# Mutating a minibinder against the IS66 accessory protein TnpB

## The starting design

The target is the IS66 family insertion sequence element accessory protein TnpB from Planctomycetia, and the binder is a 65-residue miniprotein.

Target sequence: MMQSSLLAVASSEIYLYTSAVDMRRSFDGLMSIVQSEFKRDVRAGDLFVFINKRGDRLKALWWDSDGLAIFMKRLECGTYQRPLATDIKGCHLTLDRVQLGLLLSGIELTSVQRRKRYQPPNIPQ

Starting binder: QFEYEFTLPVPEEEVKAFEKALESIIKELYNLKGYEYYYDYYVEKKNGNYYFIVREYPKKKKKKQ

The two are predicted to dock like this:
């Protein structure tokens, strides 16, 4: 059984790192960013997406059963459209899978602010 | 009932390409075994602007005995 795309990766949350990353970073280098910038444990099941400064390379890091996995892709033409964060104090944007699909398709993730969830009022923790 | 909704403004010139991409993504996620959600969307046109409203629905995994 082979996963055919990044959309198929089982994950709890999907994070897009907002700073450019040197794509010479691999397992330990990307893990270091997760630990120091996100302050999270990758084994919690989240997917972390990184794009280089030029925008032609993407890597995604996740925990796959018993180890770290990396998805990597280089575009021969064009760039991944990384949203320009206008108000980032945090290091990342949270994506749903539709937004991840749009990113992977080269579509710009606009800075649409309207996020509406149908659920009871949240109980902050 | 949907659990999540978001709105994506799209320039008129890009509507066809965006819709094609969105439909492909929705189909891929619908066919993904074990995934908890599925999606649909609709489009609104207001004052010459186009908006895609995407809704996230849980697949039927509750409502067991």
């Amino acid at each position: 059984m082979m996963q055919s795309s990044l959309l198929a990766v089982a994950s709890s949350e999907i994070y897009l790192y907002t700073s450019a990353v040197d794509m010479r970073r691999s397992f330990d280098g990307l893990m270091s960013i997760v630990q120091s910038e996100f302050k999270r444990d990758v084994r919690a099941g989240d997917l972390f997406v990184f794009i280089n400064k030029r925008g032609d390379r993407l890597k995604a890091l996740w925990w796959d059963s018993d180890g770290l996995a990396i998805f990597m892709k280089r575009l021969e033409c064009g760039t991944y459209q990384r949203p320009l964060a206008t108000d980032i104090k945090g290091c990342h944007l949270t994506l749903d899978r539709v937004q991840l699909g749009l990113l992977l398709s080269g579509i710009e993730l606009t800075s649409v602010q309207r996020r509406k969830r149908y659920q009871p009022p949240n109980i902050p923790q | 009932q949907f659990e999540y909704e978001f709105t994506l403004p799209v320039p008129e010139e890009e509507v066809k390409a965006f819709e094609k991409a969105l439909e492909s993504i929705i189909k891929e996620l619908y066919n993904l075994k074990g995934y908890e959600y599925y999606y649909d969307y609709y489009v609104e046109k207001k004052n010459g602007n186009y908006y895609f409203i995407v809704r996230e629905y849980p697949k039927k995994k509750k409502k067991k005995q």

The binder's helix lays Phe18, Ile25 and Leu29 along the target's Arg97 to Ile107 stretch, while its Glu28 and the nearby loop residue Leu32 reach the target's N-terminal helix. Binder Tyr35 leans on target Arg97. From the binder's strands, Phe6 and Tyr39 meet target Val98, and Tyr4 lies against target Arg115 and Arg117.

All structures and changes in binding here come from computation, not measurement. Each mutant is compared with its parent, the best design up to that point.

## Glu28 to Asp

Shortening Glu28 to Asp weakens predicted binding. In the parent, this helix residue hydrogen-bonds to target Ser5 and rests against Leu7, whereas the mutant has no reliable placement. Asp keeps the charge, so the loss may be one of reach.

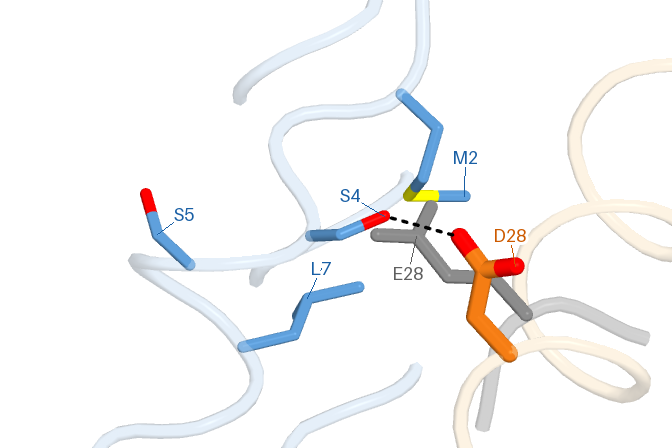
Glu28 to Asp near target Met2, Ser4, Ser5 and Leu7, with the old side chain gray, the new one orange and target residues blue. The close-ups each come from a single predicted structure, whose polar contacts are dashed; the text counts only contacts that most of the models share.

## Phe18 to Pro

With Pro replacing Phe18, the mutant scores far below the parent. The ring that covers target Leu102 and Ile107 is gone, and the pose becomes uncertain. Proline lacks a backbone NH and probably distorts the binder's helix.

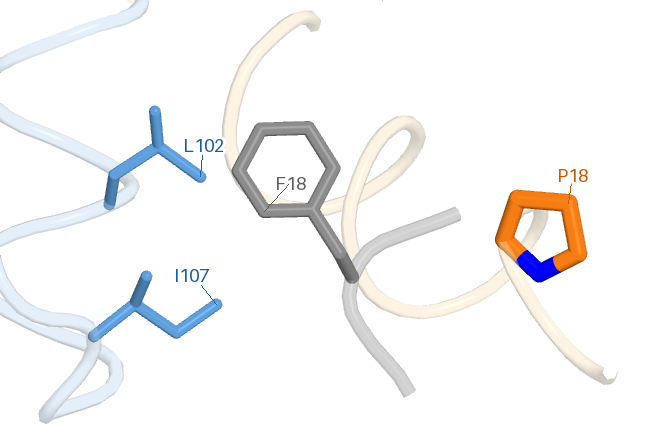
Phe18 to Pro, overlaid on the parent's pose, beside target Leu102 and Ile107.

## Phe2 to Asp and Tyr39 to Trp

Changing Phe2 to Asp and Tyr39 to Trp gives a poorer predicted binder, with no dependable pose. Phe2, in a loop, has no lasting target contact in the parent, while Tyr39, on the second strand, touches target Val98. Trp may crowd that spot, but either mutation could be responsible.

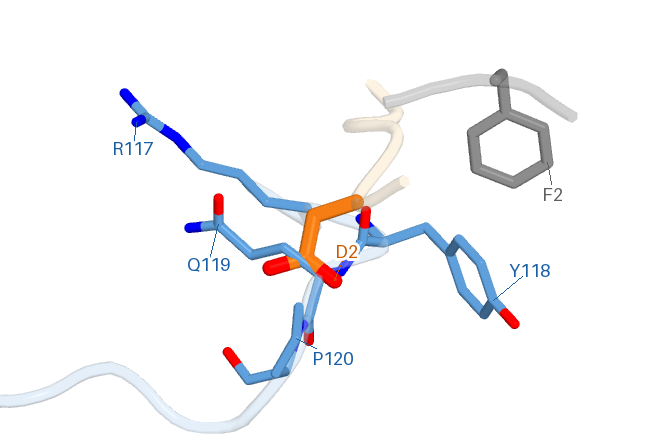
Phe2 to Asp, overlaid on the parent's pose, near target Arg117, Tyr118, Gln119 and Pro120.

## Glu28 to Ser

Glu28 to Ser scores below the parent and leaves the binder's placement unclear. Ser can hydrogen-bond, but like Asp it may be too short to reach target Ser5 and Leu7 as Glu does.

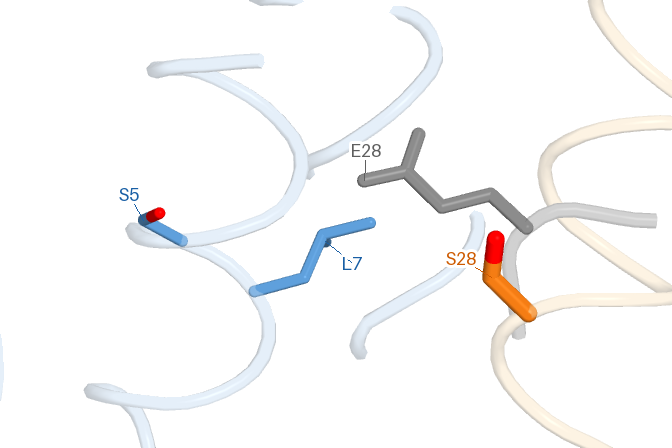
Glu28 to Ser beside target Ser5 and Leu7.

## Phe2 to Tyr

Predicted binding is essentially unchanged when Phe2 becomes Tyr. Neither ring stays in contact with the target, so the added hydroxyl has no evident partner. Binder Leu29 picks up target Leu7, but the parent is kept.

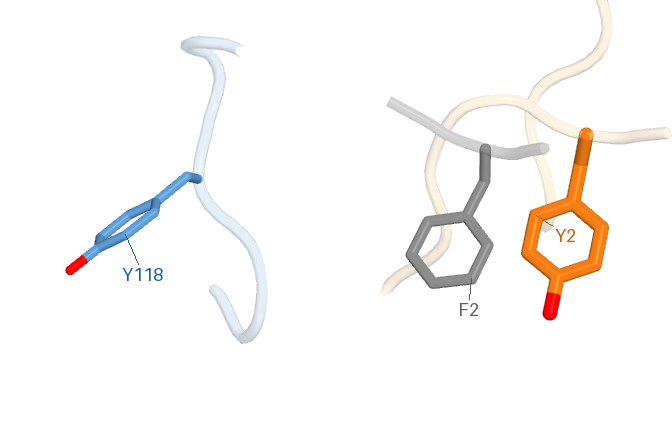
Phe2 to Tyr near target Tyr118.

## Leu29 to Val

Leu29 to Val makes a poorer predicted binder. The parent's Leu sits on the helix against target Arg97, whose long aliphatic stem can serve as a packing surface. The mutant cannot be placed with confidence, perhaps because Val is shorter and less suited to a helix.

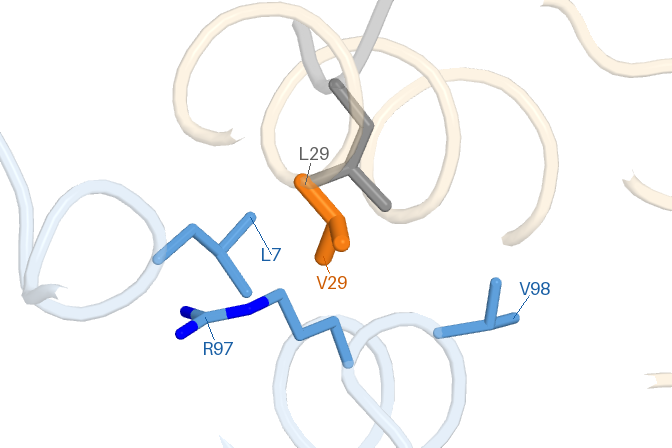
Leu29 to Val, overlaid on the parent's pose, with target Leu7, Arg97 and Val98.

## Leu29 to Ile

Exchanging Leu29 for Ile weakens predicted binding, again without a trustworthy pose. Ile matches Leu in size but branches next to the backbone, as Val does, suggesting that shape matters against target Arg97.

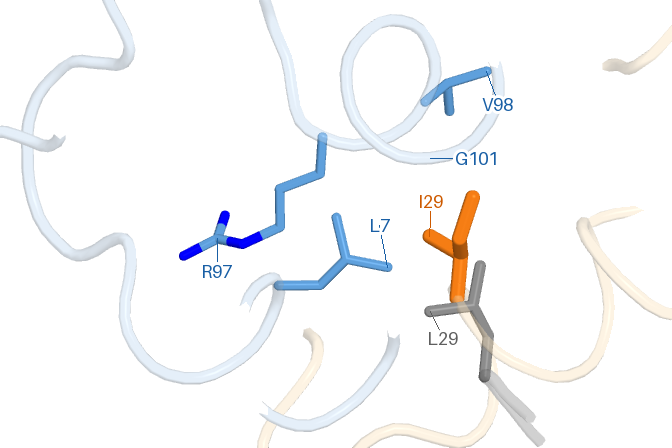
Leu29 to Ile with target Leu7, Arg97, Val98 and Gly101.

## Leu29 to Phe

Leu29 to Phe scores far below the parent, and no clear arrangement emerges. A rigid ring may not fit beside target Arg97. With Val and Ile, this suggests that the site needs Leu's particular shape as well as its hydrophobicity.

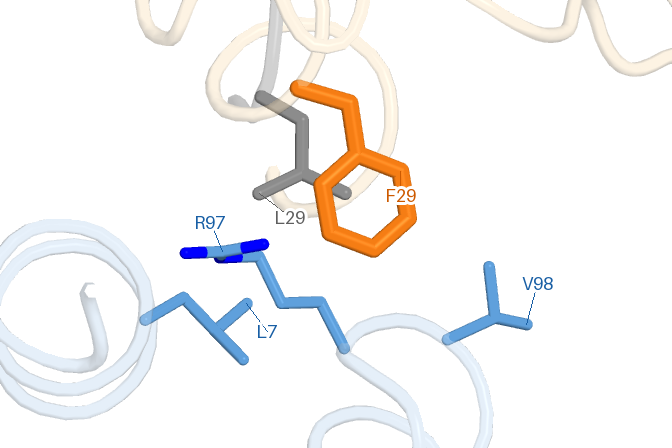
Leu29 to Phe with target Leu7, Arg97 and Val98.

## Glu28 to Val and Tyr35 to Asp

Predicted binding is weaker with Glu28 changed to Val and Tyr35 to Asp, and the pose is doubtful. Val cannot make Glu's hydrogen bond to target Ser5, and Asp removes the loop's ring from target Arg97. Any attraction between Asp and Arg seems insufficient to compensate, though the two mutations cannot be separated.

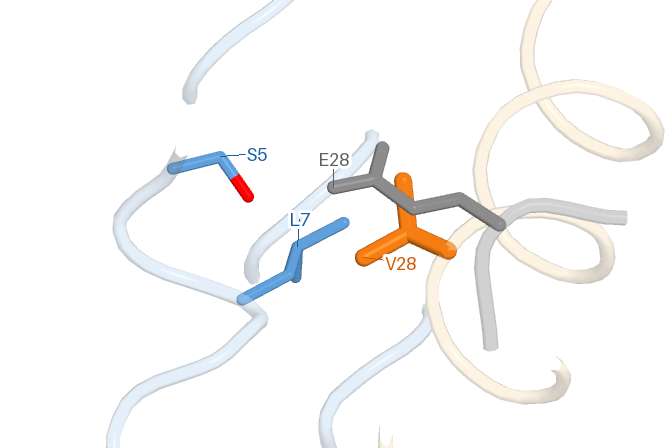
Glu28 to Val, overlaid on the parent's pose, beside target Ser5 and Leu7.

## Tyr4 to Ile

Tyr4 to Ile scores about level with the parent, which is retained. On the first strand, Tyr lies against target Arg115 and Arg117, whereas Ile only grazes Arg114. Binder Glu5 gains a salt bridge with Arg117, possibly offsetting the lost packing.

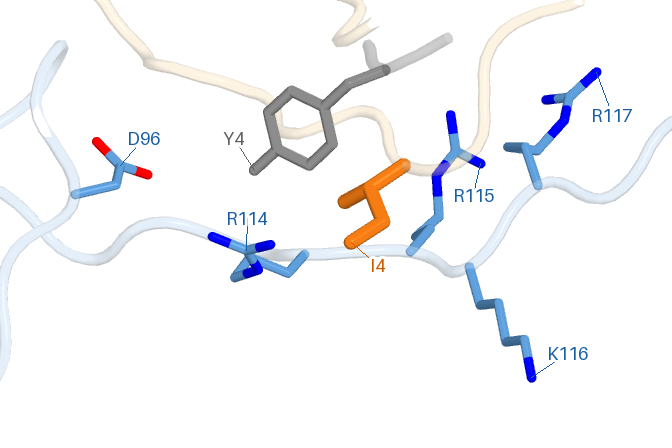
Tyr4 to Ile with target Asp96, Arg114, Arg115, Lys116 and Arg117.

## Glu56 to Asn

Glu56 to Asn makes predicted binding much stronger, and this mutant becomes the parent. Neither side chain at this third-strand position holds a target contact, so the effect appears indirect. Binder Tyr4 now packs against target Asp96 and hydrogen-bonds to it, and Phe6 gains Gln99, while Glu28 loosens from Leu7. Removing a negative charge may let the sheet settle nearer Asp96, but the contacts do not establish the cause.

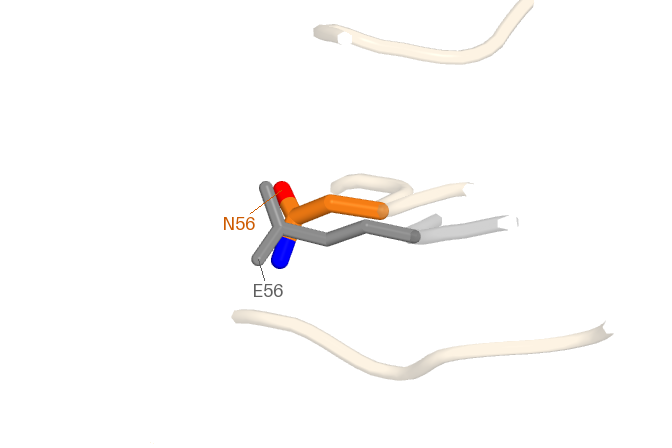
Glu56 to Asn, with no target residue close enough to be drawn.

## Phe18 to Met

Phe18 to Met leaves predicted binding much the same and is not carried forward. Met covers target Leu102 and Ile107 as Phe does, and binder Leu22 now also meets Leu102. This hydrophobic patch apparently does not require a ring.

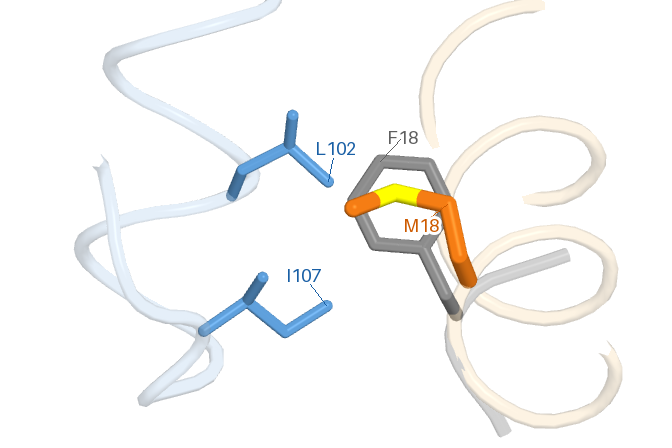
Phe18 to Met against target Leu102 and Ile107.

## Ile25 to Leu

Ile25 to Leu yields a much poorer predicted binder. In the parent, this helix residue fits against target Val98, Gly101 and Leu102, but the mutant has no convincing pose. Glycine lets a neighboring helix come close, and such a snug fit may not tolerate a moved branch.

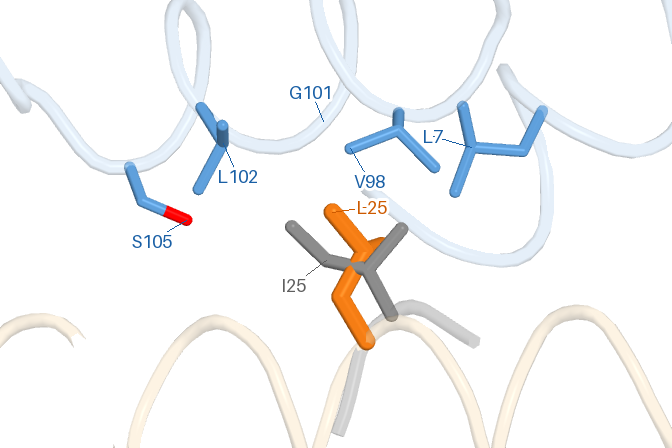
Ile25 to Leu with target Leu7, Val98, Gly101, Leu102 and Ser105.

## Phe6 to Trp

Enlarging Phe6 to Trp strengthens predicted binding and gives the new parent. This first-strand residue keeps its contacts with target Asp96, Val98 and Gln99, extends to Val112 and adds a hydrogen bond to Asp96. The indole offers both more surface and an NH donor, which plausibly suits this mixed site. Elsewhere, binder Leu29 gains Val98, while Tyr39 gives up a hydrogen bond it had formed with Asp96.

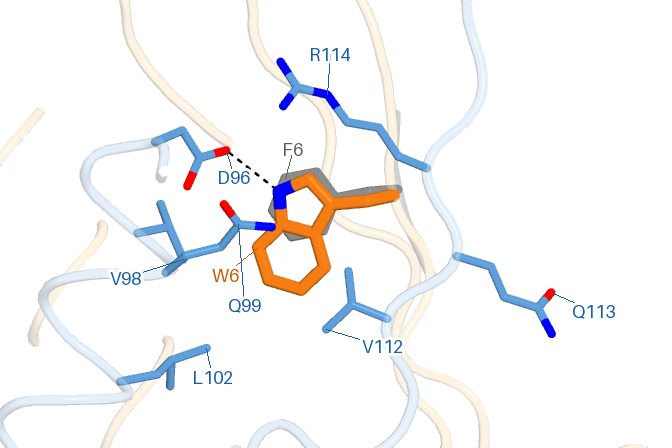
Phe6 to Trp with target Asp96, Val98, Gln99, Leu102, Val112, Gln113 and Arg114.

## Glu28 to Tyr and Tyr39 to Lys

Together, Glu28 to Tyr and Tyr39 to Lys score far below the parent, leaving the pose unresolved. By now Glu28 only brushes target Gln3, Ser4 and Leu7, while Tyr39 rests on Asp96 and Val98. Added bulk at 28 or the missing ring at 39 could be the cause.

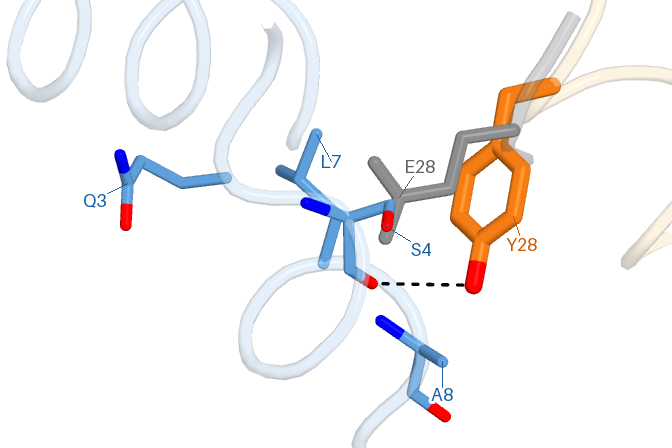
Glu28 to Tyr near target Gln3, Ser4, Leu7 and Ala8.

## Thr7 to Ile and Phe18 to Val

Thr7 to Ile with Phe18 to Val produces a better predicted binder, and both mutations pass to the new parent. On the first strand, Thr7's backbone hydrogen bond with target Gln113 gives way to Ile packing on Arg115. Val18 keeps target Ile107 but releases Leu102, which binder Trp6 and Leu22 now contact, and Leu29 loses Val98. The smaller Val may let its neighbors close in, though neither mutation can be credited alone.

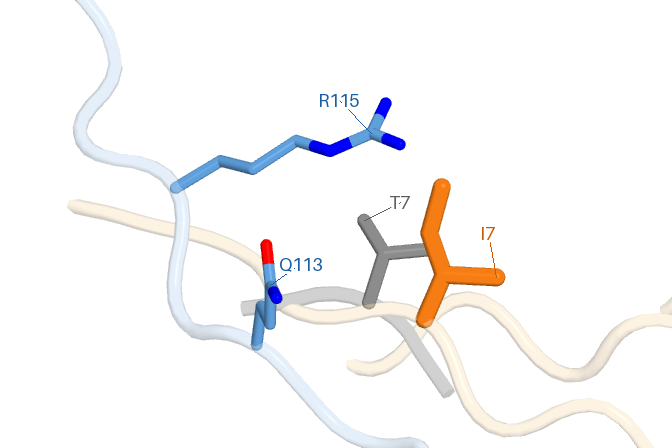
Thr7 to Ile with target Gln113 and Arg115.

## Glu3 to Asn

Glu3 to Asn makes little difference to predicted binding, so Glu stays. The parent's first strand has a backbone hydrogen bond here with target Arg117, whereas Asn only skims Lys116 and Arg117. The contacts do not explain why this costs so little.

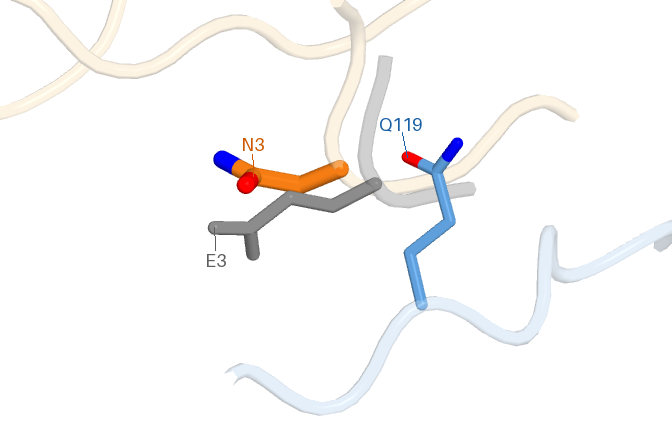
Glu3 to Asn near target Gln119.

## The final design

The best design carries Phe6 to Trp, Thr7 to Ile, Phe18 to Val and Glu56 to Asn. Its predicted binding is far stronger than the starting design's, and its interface is modelled with confidence.

Final binder: QFEYEWILPVPEEEVKAVEKALESIIKELYNLKGYEYYYDYYVEKKNGNYYFIVRNYPKKKKKKQ

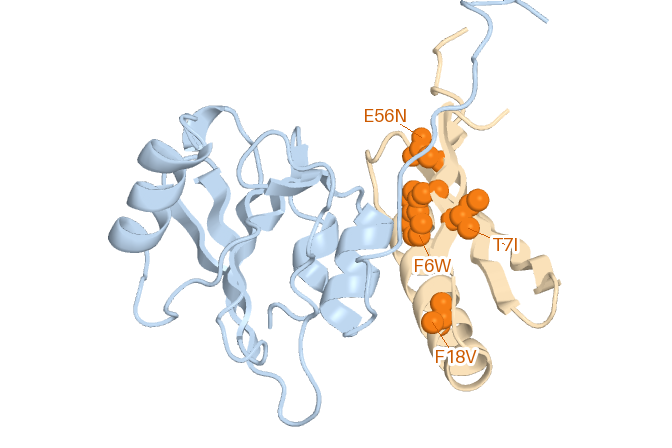
The final complex, with the target pale blue, the binder pale orange and side chains that differ from the start as orange spheres.

## What this target wants

The predictions favor a binder helix with closely fitted hydrophobic side chains: Ile25 over target Val98, Gly101 and Leu102, and Leu29 against Arg97. Even isomer swaps fare poorly at these two positions. Binder Leu22 meets target Leu102, and position 18, facing Ile107, accepts Phe, Met or, alongside Ile7, Val.

They also favor a first strand that runs along target Arg115 to Arg117, paired through the backbones of binder Glu3 and Glu5. Position 6 prefers Trp, which spreads across target Val98, Leu102 and Val112 and joins binder Tyr4 in hydrogen bonding to Asp96. Away from the interface, neutral Asn is strongly preferred to Glu at binder position 56.

The predictions argue against Pro at 18, Leu at 25, Val, Ile or Phe at 29, and shortening Glu28 to Asp or Ser. Binder Tyr35 and Tyr39, on target Arg97 and Val98 respectively, seem worth keeping, although they were changed only in double mutants.